Substitutions in a minibinder against a Bacillales glutaredoxin domain-containing protein

Target sequence: MKLYTKTICPKCLWVKSELENAGLAADLVNIDHDEEAKQAIVNAGFLSVPVLEADGKMIGDVKEIVSHIELIAQ

Starting binder, 80 residues: SAMAVKALAKSLSPSKQRKAKALLIDLVKTMKKVKGEDASKVDAMSSDDLIDYMAKNGVLKVAHHIIANVDKYAPDSDNN

In silico complex, binder last:
């Protein structure tokens, strides 16, 4: 899994903590320092972070991200 | 511990305390909305209450990080 973040992103820190609490690994990608990654989420229709990429699918709603993490952790 | 994080928050200047509290309020509102809880009274919560809520929900280290790094998260408006 990949988690798209920014340097200043409290919601991203929360999602990261949820992943850690669930024992799930994700590669963190900071879009402030990665224009290709920023463009990838923009092209997928996302204007903000966090964005979770899992199994080739991007999820940009924090509620859906948290629900997805909880489902995987079952 | 939540007590240590509360002490850290109180060690900040009054301006930084207000900025940190605003960030915690915004995050706790988001957390409550995701959990289906009532977020209407979050603006009235003290910093201690916000930190306790985050600790209860297993994310105390997120609160610690925000408070410890408030200068990074307290952006643009403070110098004008």
């Amino acid at each position: 899994m990949k988690l798209y973040t920014k340097t200043i992103c409290p919601k991203c820190l929360w999602v990261k903590s949820e992943l850690e609490n669930a024992g799930l690994a994700a590669d963190l990608v900071n879009i402030d320092h990665d224009e290709e990654a920023k463009q990838a989420i923009v092209n997928a229709g996302f204007l903000s972070v966090p964005v979770l990429e899992a199994d080739g699918k991007m999820i940009g709603d924090v509620k859906e991200i948290v629900s997805h993490i909880e489902l995987i952790a079952q | 511990s939540a007590m240590a994080v509360k002490a850290l928050a109180k060690s900040l200047s009054p301006s930084k305390q207000r900025k940190a509290k605003a960030l915690l309020i915004d995050l706790v509102k988001t957390m409550k909305k995701v959990k289906g809880e009532d977020a209407s009274k979050v603006d009235a919560m003290s910093s201690d209450d916000l930190i306790d809520y985050m600790a209860k929900n297993g994310v105390l280290k997120v609160a610690h990080h925000i408070i410890a790094n408030v200068d990074k998260y307290a952006p643009d408006s403070d110098n004008n």

The site on the glutaredoxin domain-containing protein comprised loop residues T7, I8 and C9, a helical face formed by P10, K11, L13, W14, K16, S17, E18, E20 and N21, and the helical residues V62 and K63. All structures and outcomes were computed rather than measured, with the effect of each substitution inferred from the predicted interface.

At the start, binder helix 2 placed L27, T30, M31 and V34 against target W14. In binder helix 4, V62, H65 and Y73 met target L13, and K61 formed a salt bridge with target E20. The backbone of binder loop residue G58 hydrogen-bonded to target N21. Every substitution below was made in the binder, on the best design at that point, called the parent sequence.

Round 1. Carrying D26T/L27F/T30G, the binder was predicted to bind the target far less readily. In helix 2, L27 and T30 had rested against target K11 and W14, while D26 had only grazed K11. The variant could not be placed on the target with confidence. Enlarging one side chain and removing its neighbor may have spoiled the fit around W14, but the three effects could not be separated.

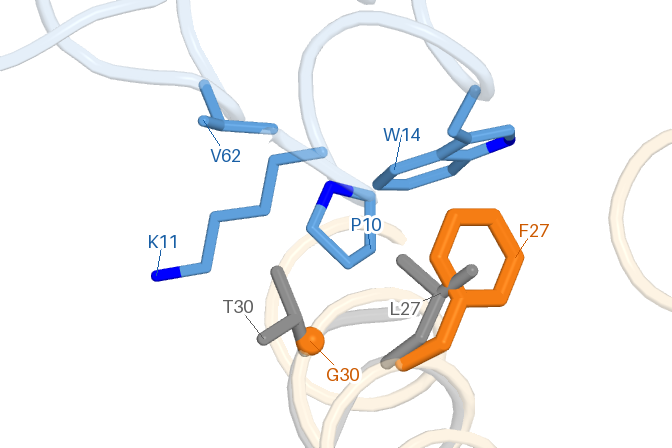
L27F and T30G, with the variant laid onto the earlier design's pose, showing old side chains in gray, new ones in orange and target P10, K11, W14 and V62 in blue. Each close-up shows one of several predicted models, with close polar atoms joined by dashes; the text goes by what most predictions agree on, which may be fewer bonds.

Round 2. After D26L, the binder was expected to bind more loosely than the parent sequence. The aspartate had made only glancing contact with target K11, yet with leucine no reliable binding position emerged. A negative charge near that lysine may have been useful even without close packing.

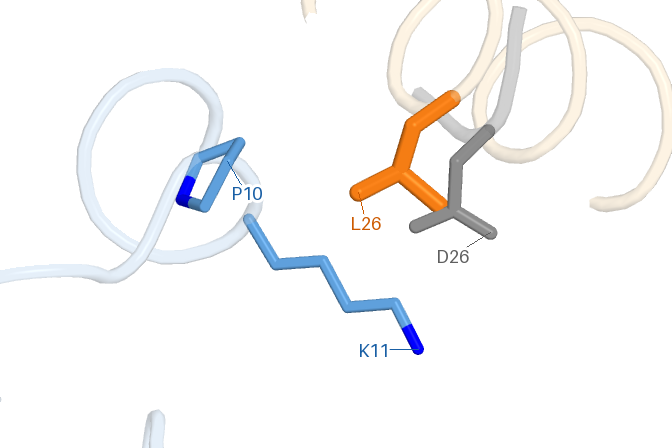
D26L beside target P10 and K11.

Round 3. Against the target, the K72L variant performed on par with the parent sequence in the prediction, and it was not kept. Lysine and leucine alike only brushed target I8 from helix 4, suggesting that this side chain contributed little. The backbone hydrogen bond from binder G58 to target N21 disappeared without evident cost.

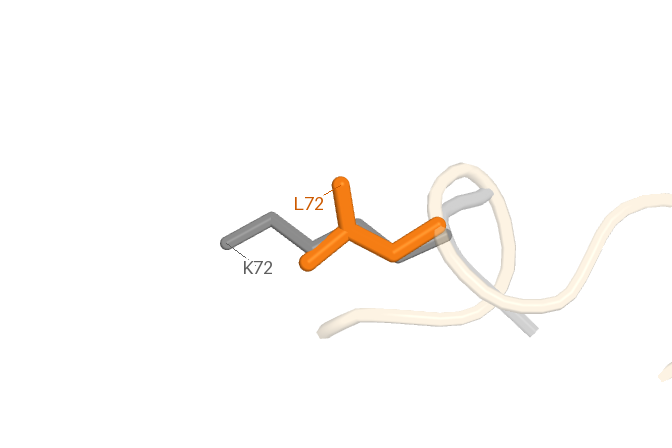
K72L, with no target residue close enough to be drawn.

Round 4. The L27W variant, set against the parent sequence, was a far weaker predicted binder. Leucine had lain against target K11 and W14, whereas tryptophan left the complex without a dependable arrangement. The large, rigid indole probably could not reproduce the fit of leucine there.

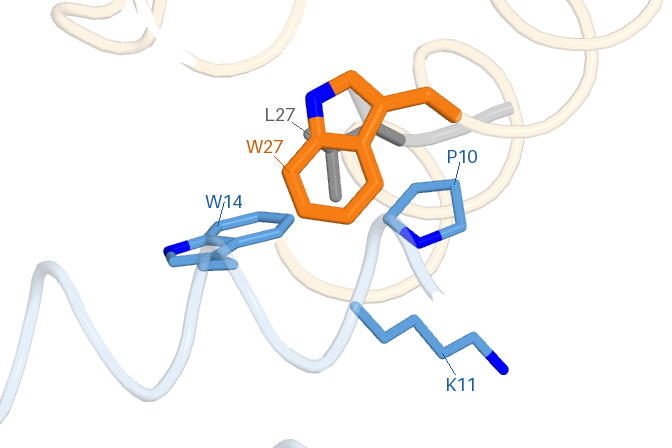
L27W with target P10, K11 and W14.

Round 5. Mutant V59H was classified as affinity-enhancing in the prediction and became the parent sequence. At the start of helix 4, valine had scarcely reached target W14, S17, E18 and N21. Histidine packed against W14, S17 and E18 and hydrogen-bonded to all three, although binder V34 lost contact with target V62. The imidazole ring can both donate and accept hydrogen bonds, which likely suited this partly polar patch.

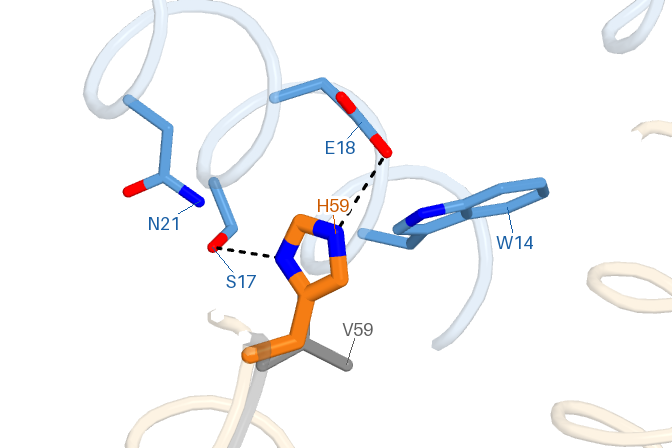
V59H with target W14, S17, E18 and N21.

Round 6. With V62M, the binder was predicted to bind the target much less readily. Valine in helix 4 had sat against target L13. Methionine reached both L13 and W14, but binder H59 lost its hydrogen bond to target W14. The longer side chain may have disturbed the surrounding fit, even as it touched more of the target.

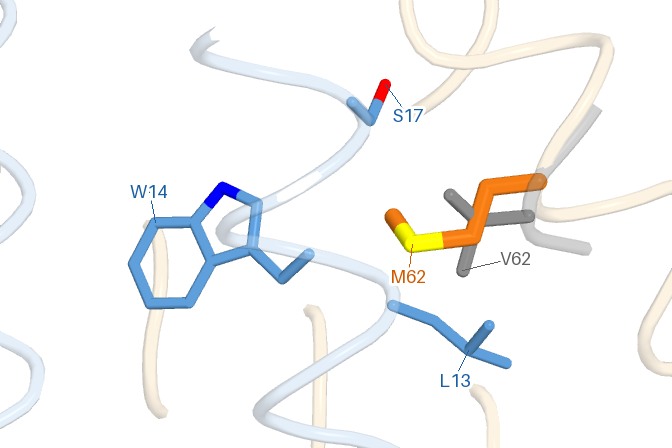
Binder V62M with target L13, W14 and S17.

Round 7. After H65D, the binder was expected to bind about as before, and the parent sequence stayed unchanged. Histidine in helix 4 had leaned on target L13, which the shorter aspartate hardly reached. That contact therefore seemed dispensable, perhaps because other binder residues also covered L13.

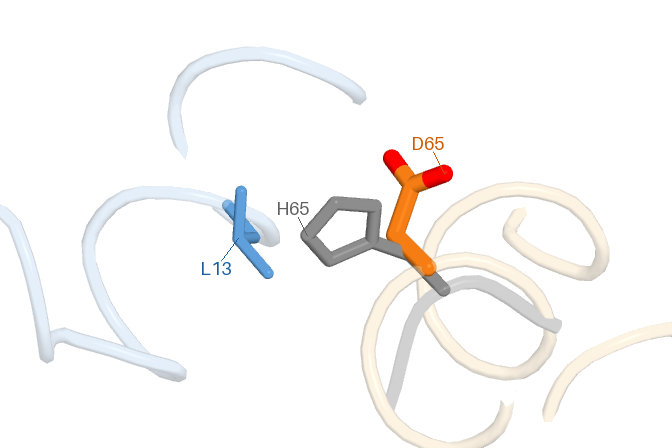
H65D beside target L13.

Round 8. Against the target, the A9V variant was computed to perform better than the parent sequence, and it was carried forward. Binder position 9 lay in helix 1, where neither alanine nor valine made lasting contact with the target. The contacts did not explain the gain, though better packing within the binder was one possibility.

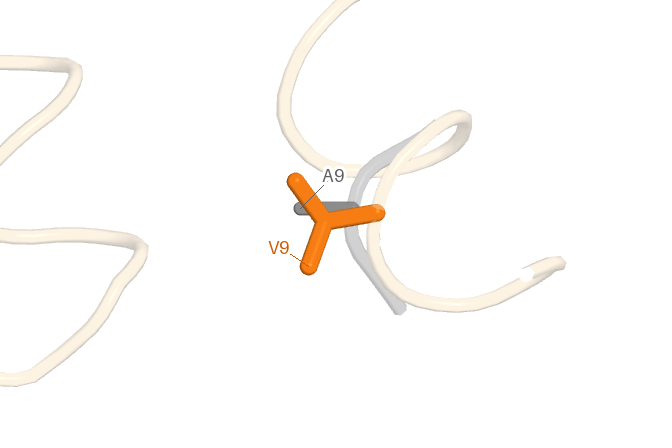
A9V, with no target residue near enough to be drawn.

Round 9. The L27F/K35G/V62S variant was modelled as a much weaker binder than the parent sequence. Binder L27 had contacted target K11 and W14, binder V62 had contacted target L13, and binder K35 had had no steady partner on the target. No trustworthy complex was obtained. Altering two hydrophobic contacts and putting a flexible glycine in helix 2 could each have contributed.

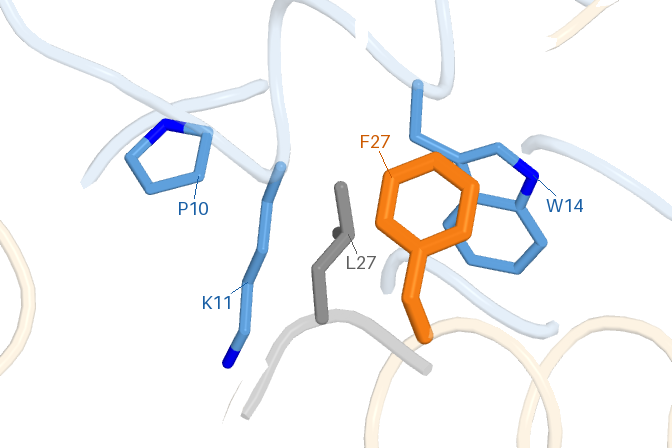
L27F with target P10, K11 and W14.

Round 10. Mutant M54F/H65D/N69E was classified as enhancing predicted affinity, and all three substitutions entered the parent sequence. In helix 4, N69 had made no steady target contact, whereas E69 lay against target I8 and hydrogen-bonded to its backbone. D65 kept the contact with target L13, and position 54 in helix 3 remained off the interface. Elsewhere, binder L23 gained target P10, binder V62 gained target W14, and binder K61 came near the like charge of target K16. Binder V34 lost target V66, binder I66 lost target L13, and binder H59 lost its hydrogen bond to target W14. The longer reach of glutamate was a plausible cause of the gain, but this round did not isolate it.

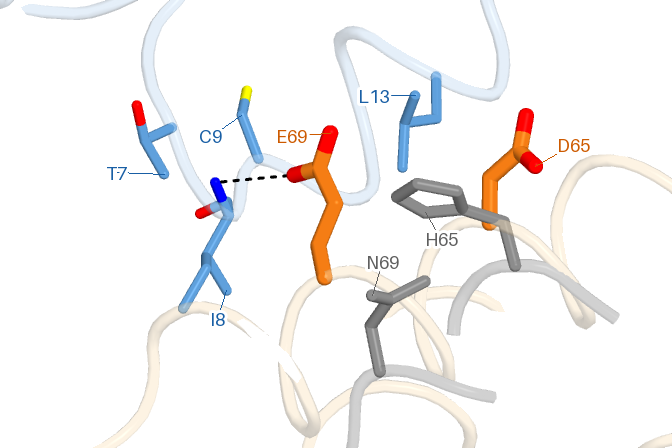
N69E and H65D with target T7, I8, C9 and L13.

Round 11. Bearing L23E/T30I/G58A, the binder was predicted to bind the target less readily. In helix 2, E23 met target P10 as leucine had, and I30 settled on target K11, where threonine had only skimmed target K11, W14 and V62. A58 retained the backbone hydrogen bond to target N21. These contacts gave no clear reason for the decline. Placing a charge against nonpolar proline or losing the flexibility of a loop glycine might have been costly.

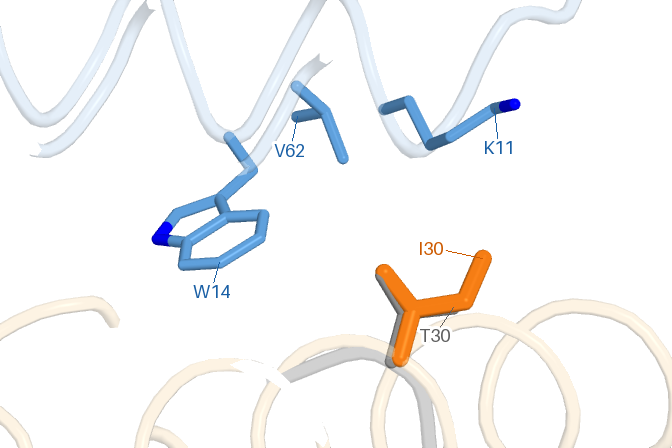
T30I with target K11, W14 and V62.

Round 12. After L27V, the binder was expected to bind far more loosely. Leucine had spanned target P10, K11 and W14, and valine kept only P10 and W14. New contacts from binder T30 to target K11 and W14, and from binder V34 to target V66, did not compensate. Since tryptophan had also fared badly, the position appeared to need the particular length and shape of leucine.

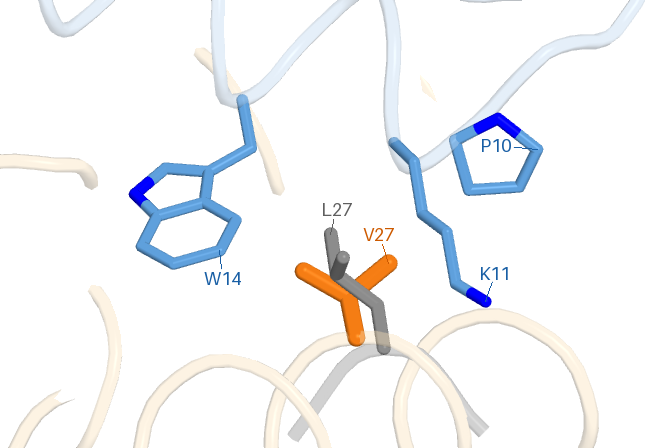
L27V with target P10, K11 and W14.

Round 13. Against the target, the V34W/H59S/I66W variant performed far worse than the parent sequence in the prediction. Binder V34 had touched target W14 and K63, binder H59 had hydrogen-bonded to target S17 and E18, and binder I66 had covered target P10. The variant's placement was too uncertain to assign new contacts. Crowding by two tryptophans, loss of the histidine ring, or both could have been responsible.

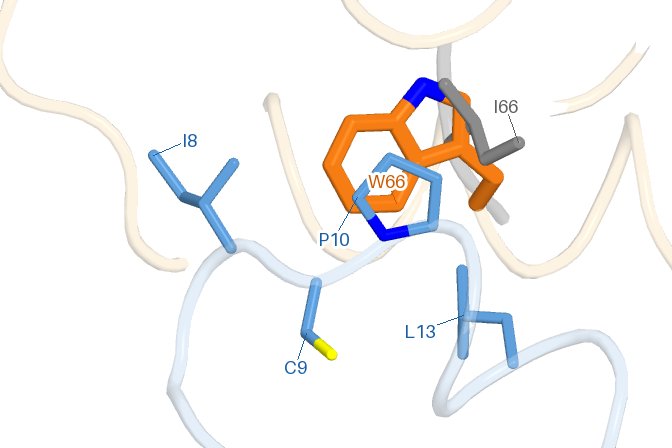
I66W with target I8, C9, P10 and L13.

Round 14. The V62W variant, set against the parent sequence, was a far weaker binder as modelled. Valine had packed against target L13 and W14, while tryptophan left L13 for W14 and S17. Binder H59 lost its packing on target W14 and its hydrogen bond to S17, and binder G58 lost its bond to target N21, although binder T30 gained target K11 and W14. As with methionine, extra bulk here seemed to interfere with the nearby histidine.

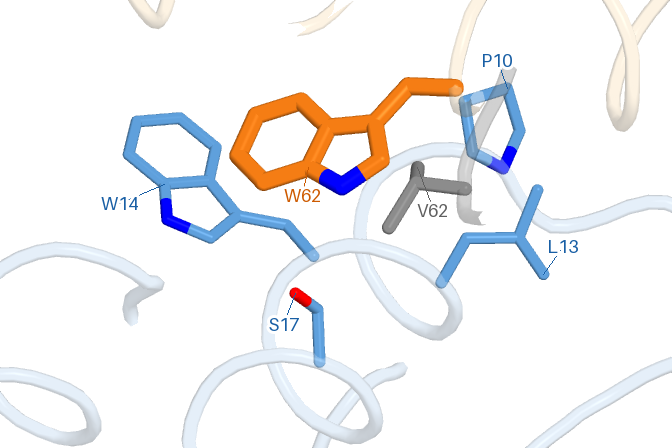
Binder V62W with target P10, L13, W14 and S17.

Round 15. Mutant L27V/V62M/I66M was classified as sharply reducing predicted affinity. V27 again lost target K11, while M62 added target S17 and M66 added target L13. Binder T30 gained target K11 and W14, and binder D65 came away from target L13. L27V and V62M had each been very damaging alone, so the result said little about I66M.

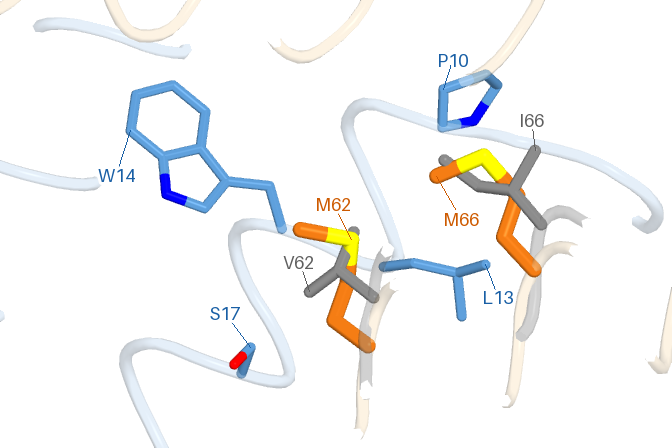
Binder V62M and I66M with target P10, L13, W14 and S17.

Round 16. With H59G, the binder was predicted to bind the target far less readily. Histidine had packed against target W14, S17 and E18 and hydrogen-bonded to the latter two, and glycine kept none of this. Binder G58 also lost its bond to target N21, and packing on target K11 passed from binder L27 to T30. The result supported the view that the histidine anchored this end of helix 4, though glycine may also have loosened the helix itself.

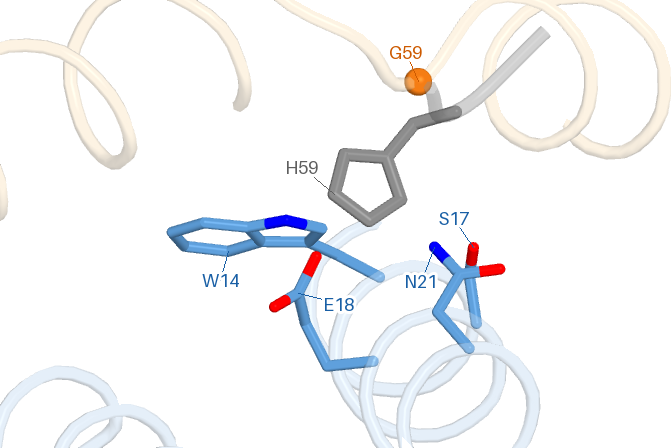
H59G with target W14, S17, E18 and N21.

Round 17. After the reversion E69N, the binder was expected to bind more loosely. Asparagine kept neither the packing on target I8 nor the hydrogen bond to its backbone. Binder L23 and I66 lost target P10, and binder D65 lost target L13. Gains elsewhere, including a restored bond from binder H59 to target W14, did not offset this. The single change indicated that glutamate mattered in its own right, probably because it was long enough to reach the target loop.

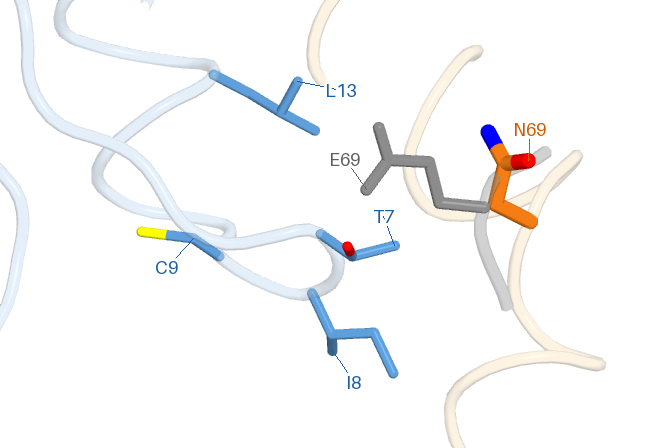
E69N with target T7, I8, C9 and L13.

Round 18. Against the target, the M31W variant was computed to perform far worse than the parent sequence. Both side chains met target W14 from helix 2. With tryptophan, however, binder H59 no longer packed against target W14 and S17, and binder G58 lost its bond to target N21. Flexible methionine probably fitted around the target indole in a way that a second rigid ring could not.

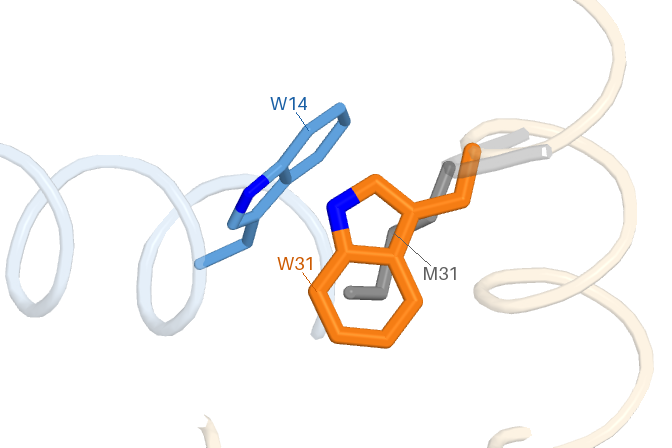
M31W beside target W14.

Round 19. The L23V/H59V/E69N variant, set against the parent sequence, was a weaker predicted binder. V23 still met target P10. V59 touched target W14 and S17 but lacked the histidine's hydrogen bonds to S17 and E18, and N69 lost hold of target I8. Giving up both polar anchors was consistent with rounds 5 and 17, while the share due to L23V remained unknown.

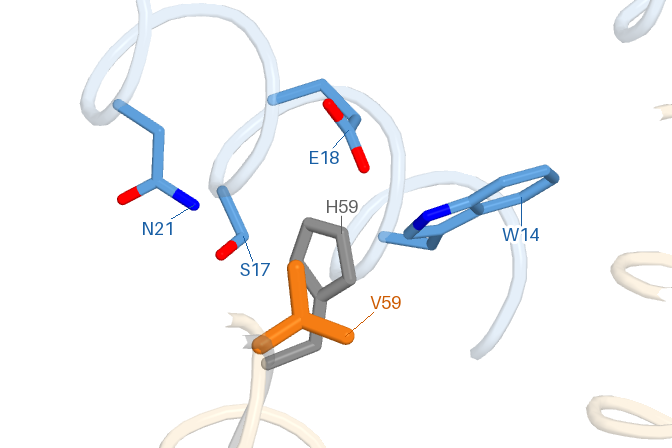
H59V with target W14, S17, E18 and N21.

The best design was the parent sequence established in round 10. It carried A9V/M54F/V59H/H65D/N69E, had a confidently modelled interface and was predicted to bind far better than the starting binder.

Final sequence: SAMAVKALVKSLSPSKQRKAKALLIDLVKTMKKVKGEDASKVDAMSSDDLIDYFAKNGHLKVAHDIIAEVDKYAPDSDNN

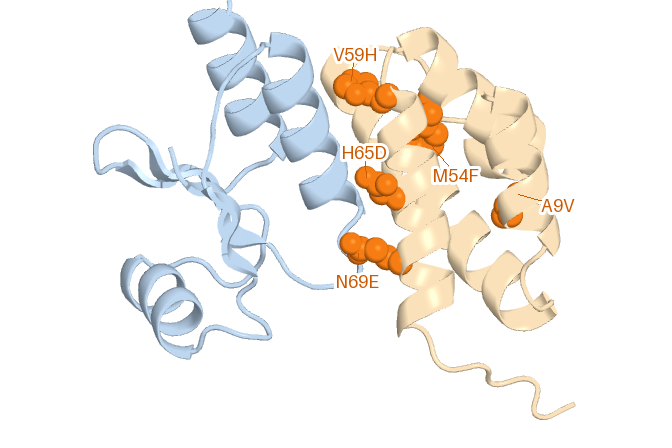
The whole final complex, with the target in pale blue, the binder in pale orange and the side chains that differ from the start as orange spheres.

Overall, the predictions favored a closely fitted hydrophobic center around target P10, L13 and W14. On the binder, this meant leucine at 27 to span target P10, K11 and W14, flexible methionine at 31 against W14, and compact valine at 62 against L13 and W14. Binder L23, V34, I66 and Y73 extended the packing, although none was tested alone.

On either side of that center, the predictions favored polar side chains able to reach their partners: histidine at binder 59 to hydrogen-bond with target S17 and E18, and glutamate at binder 69 to bond with the backbone of target I8. They also preferred aspartate to leucine at binder 26, near target K11, and valine to alanine at binder 9, for reasons the contacts did not reveal. Binder positions 65 and 72 tolerated the changes tried, and the contribution of F54 was never isolated.

The predictions disfavored tryptophan at binder 27, 31 or 62, methionine at 62, shortening L27 to valine, and removing the hydrogen-bonding side chains at 59 and 69. Added bulk at 31 or 62 preserved or even widened that residue's own contact with the target, but it cost H59 some of its interactions and greatly weakened predicted binding.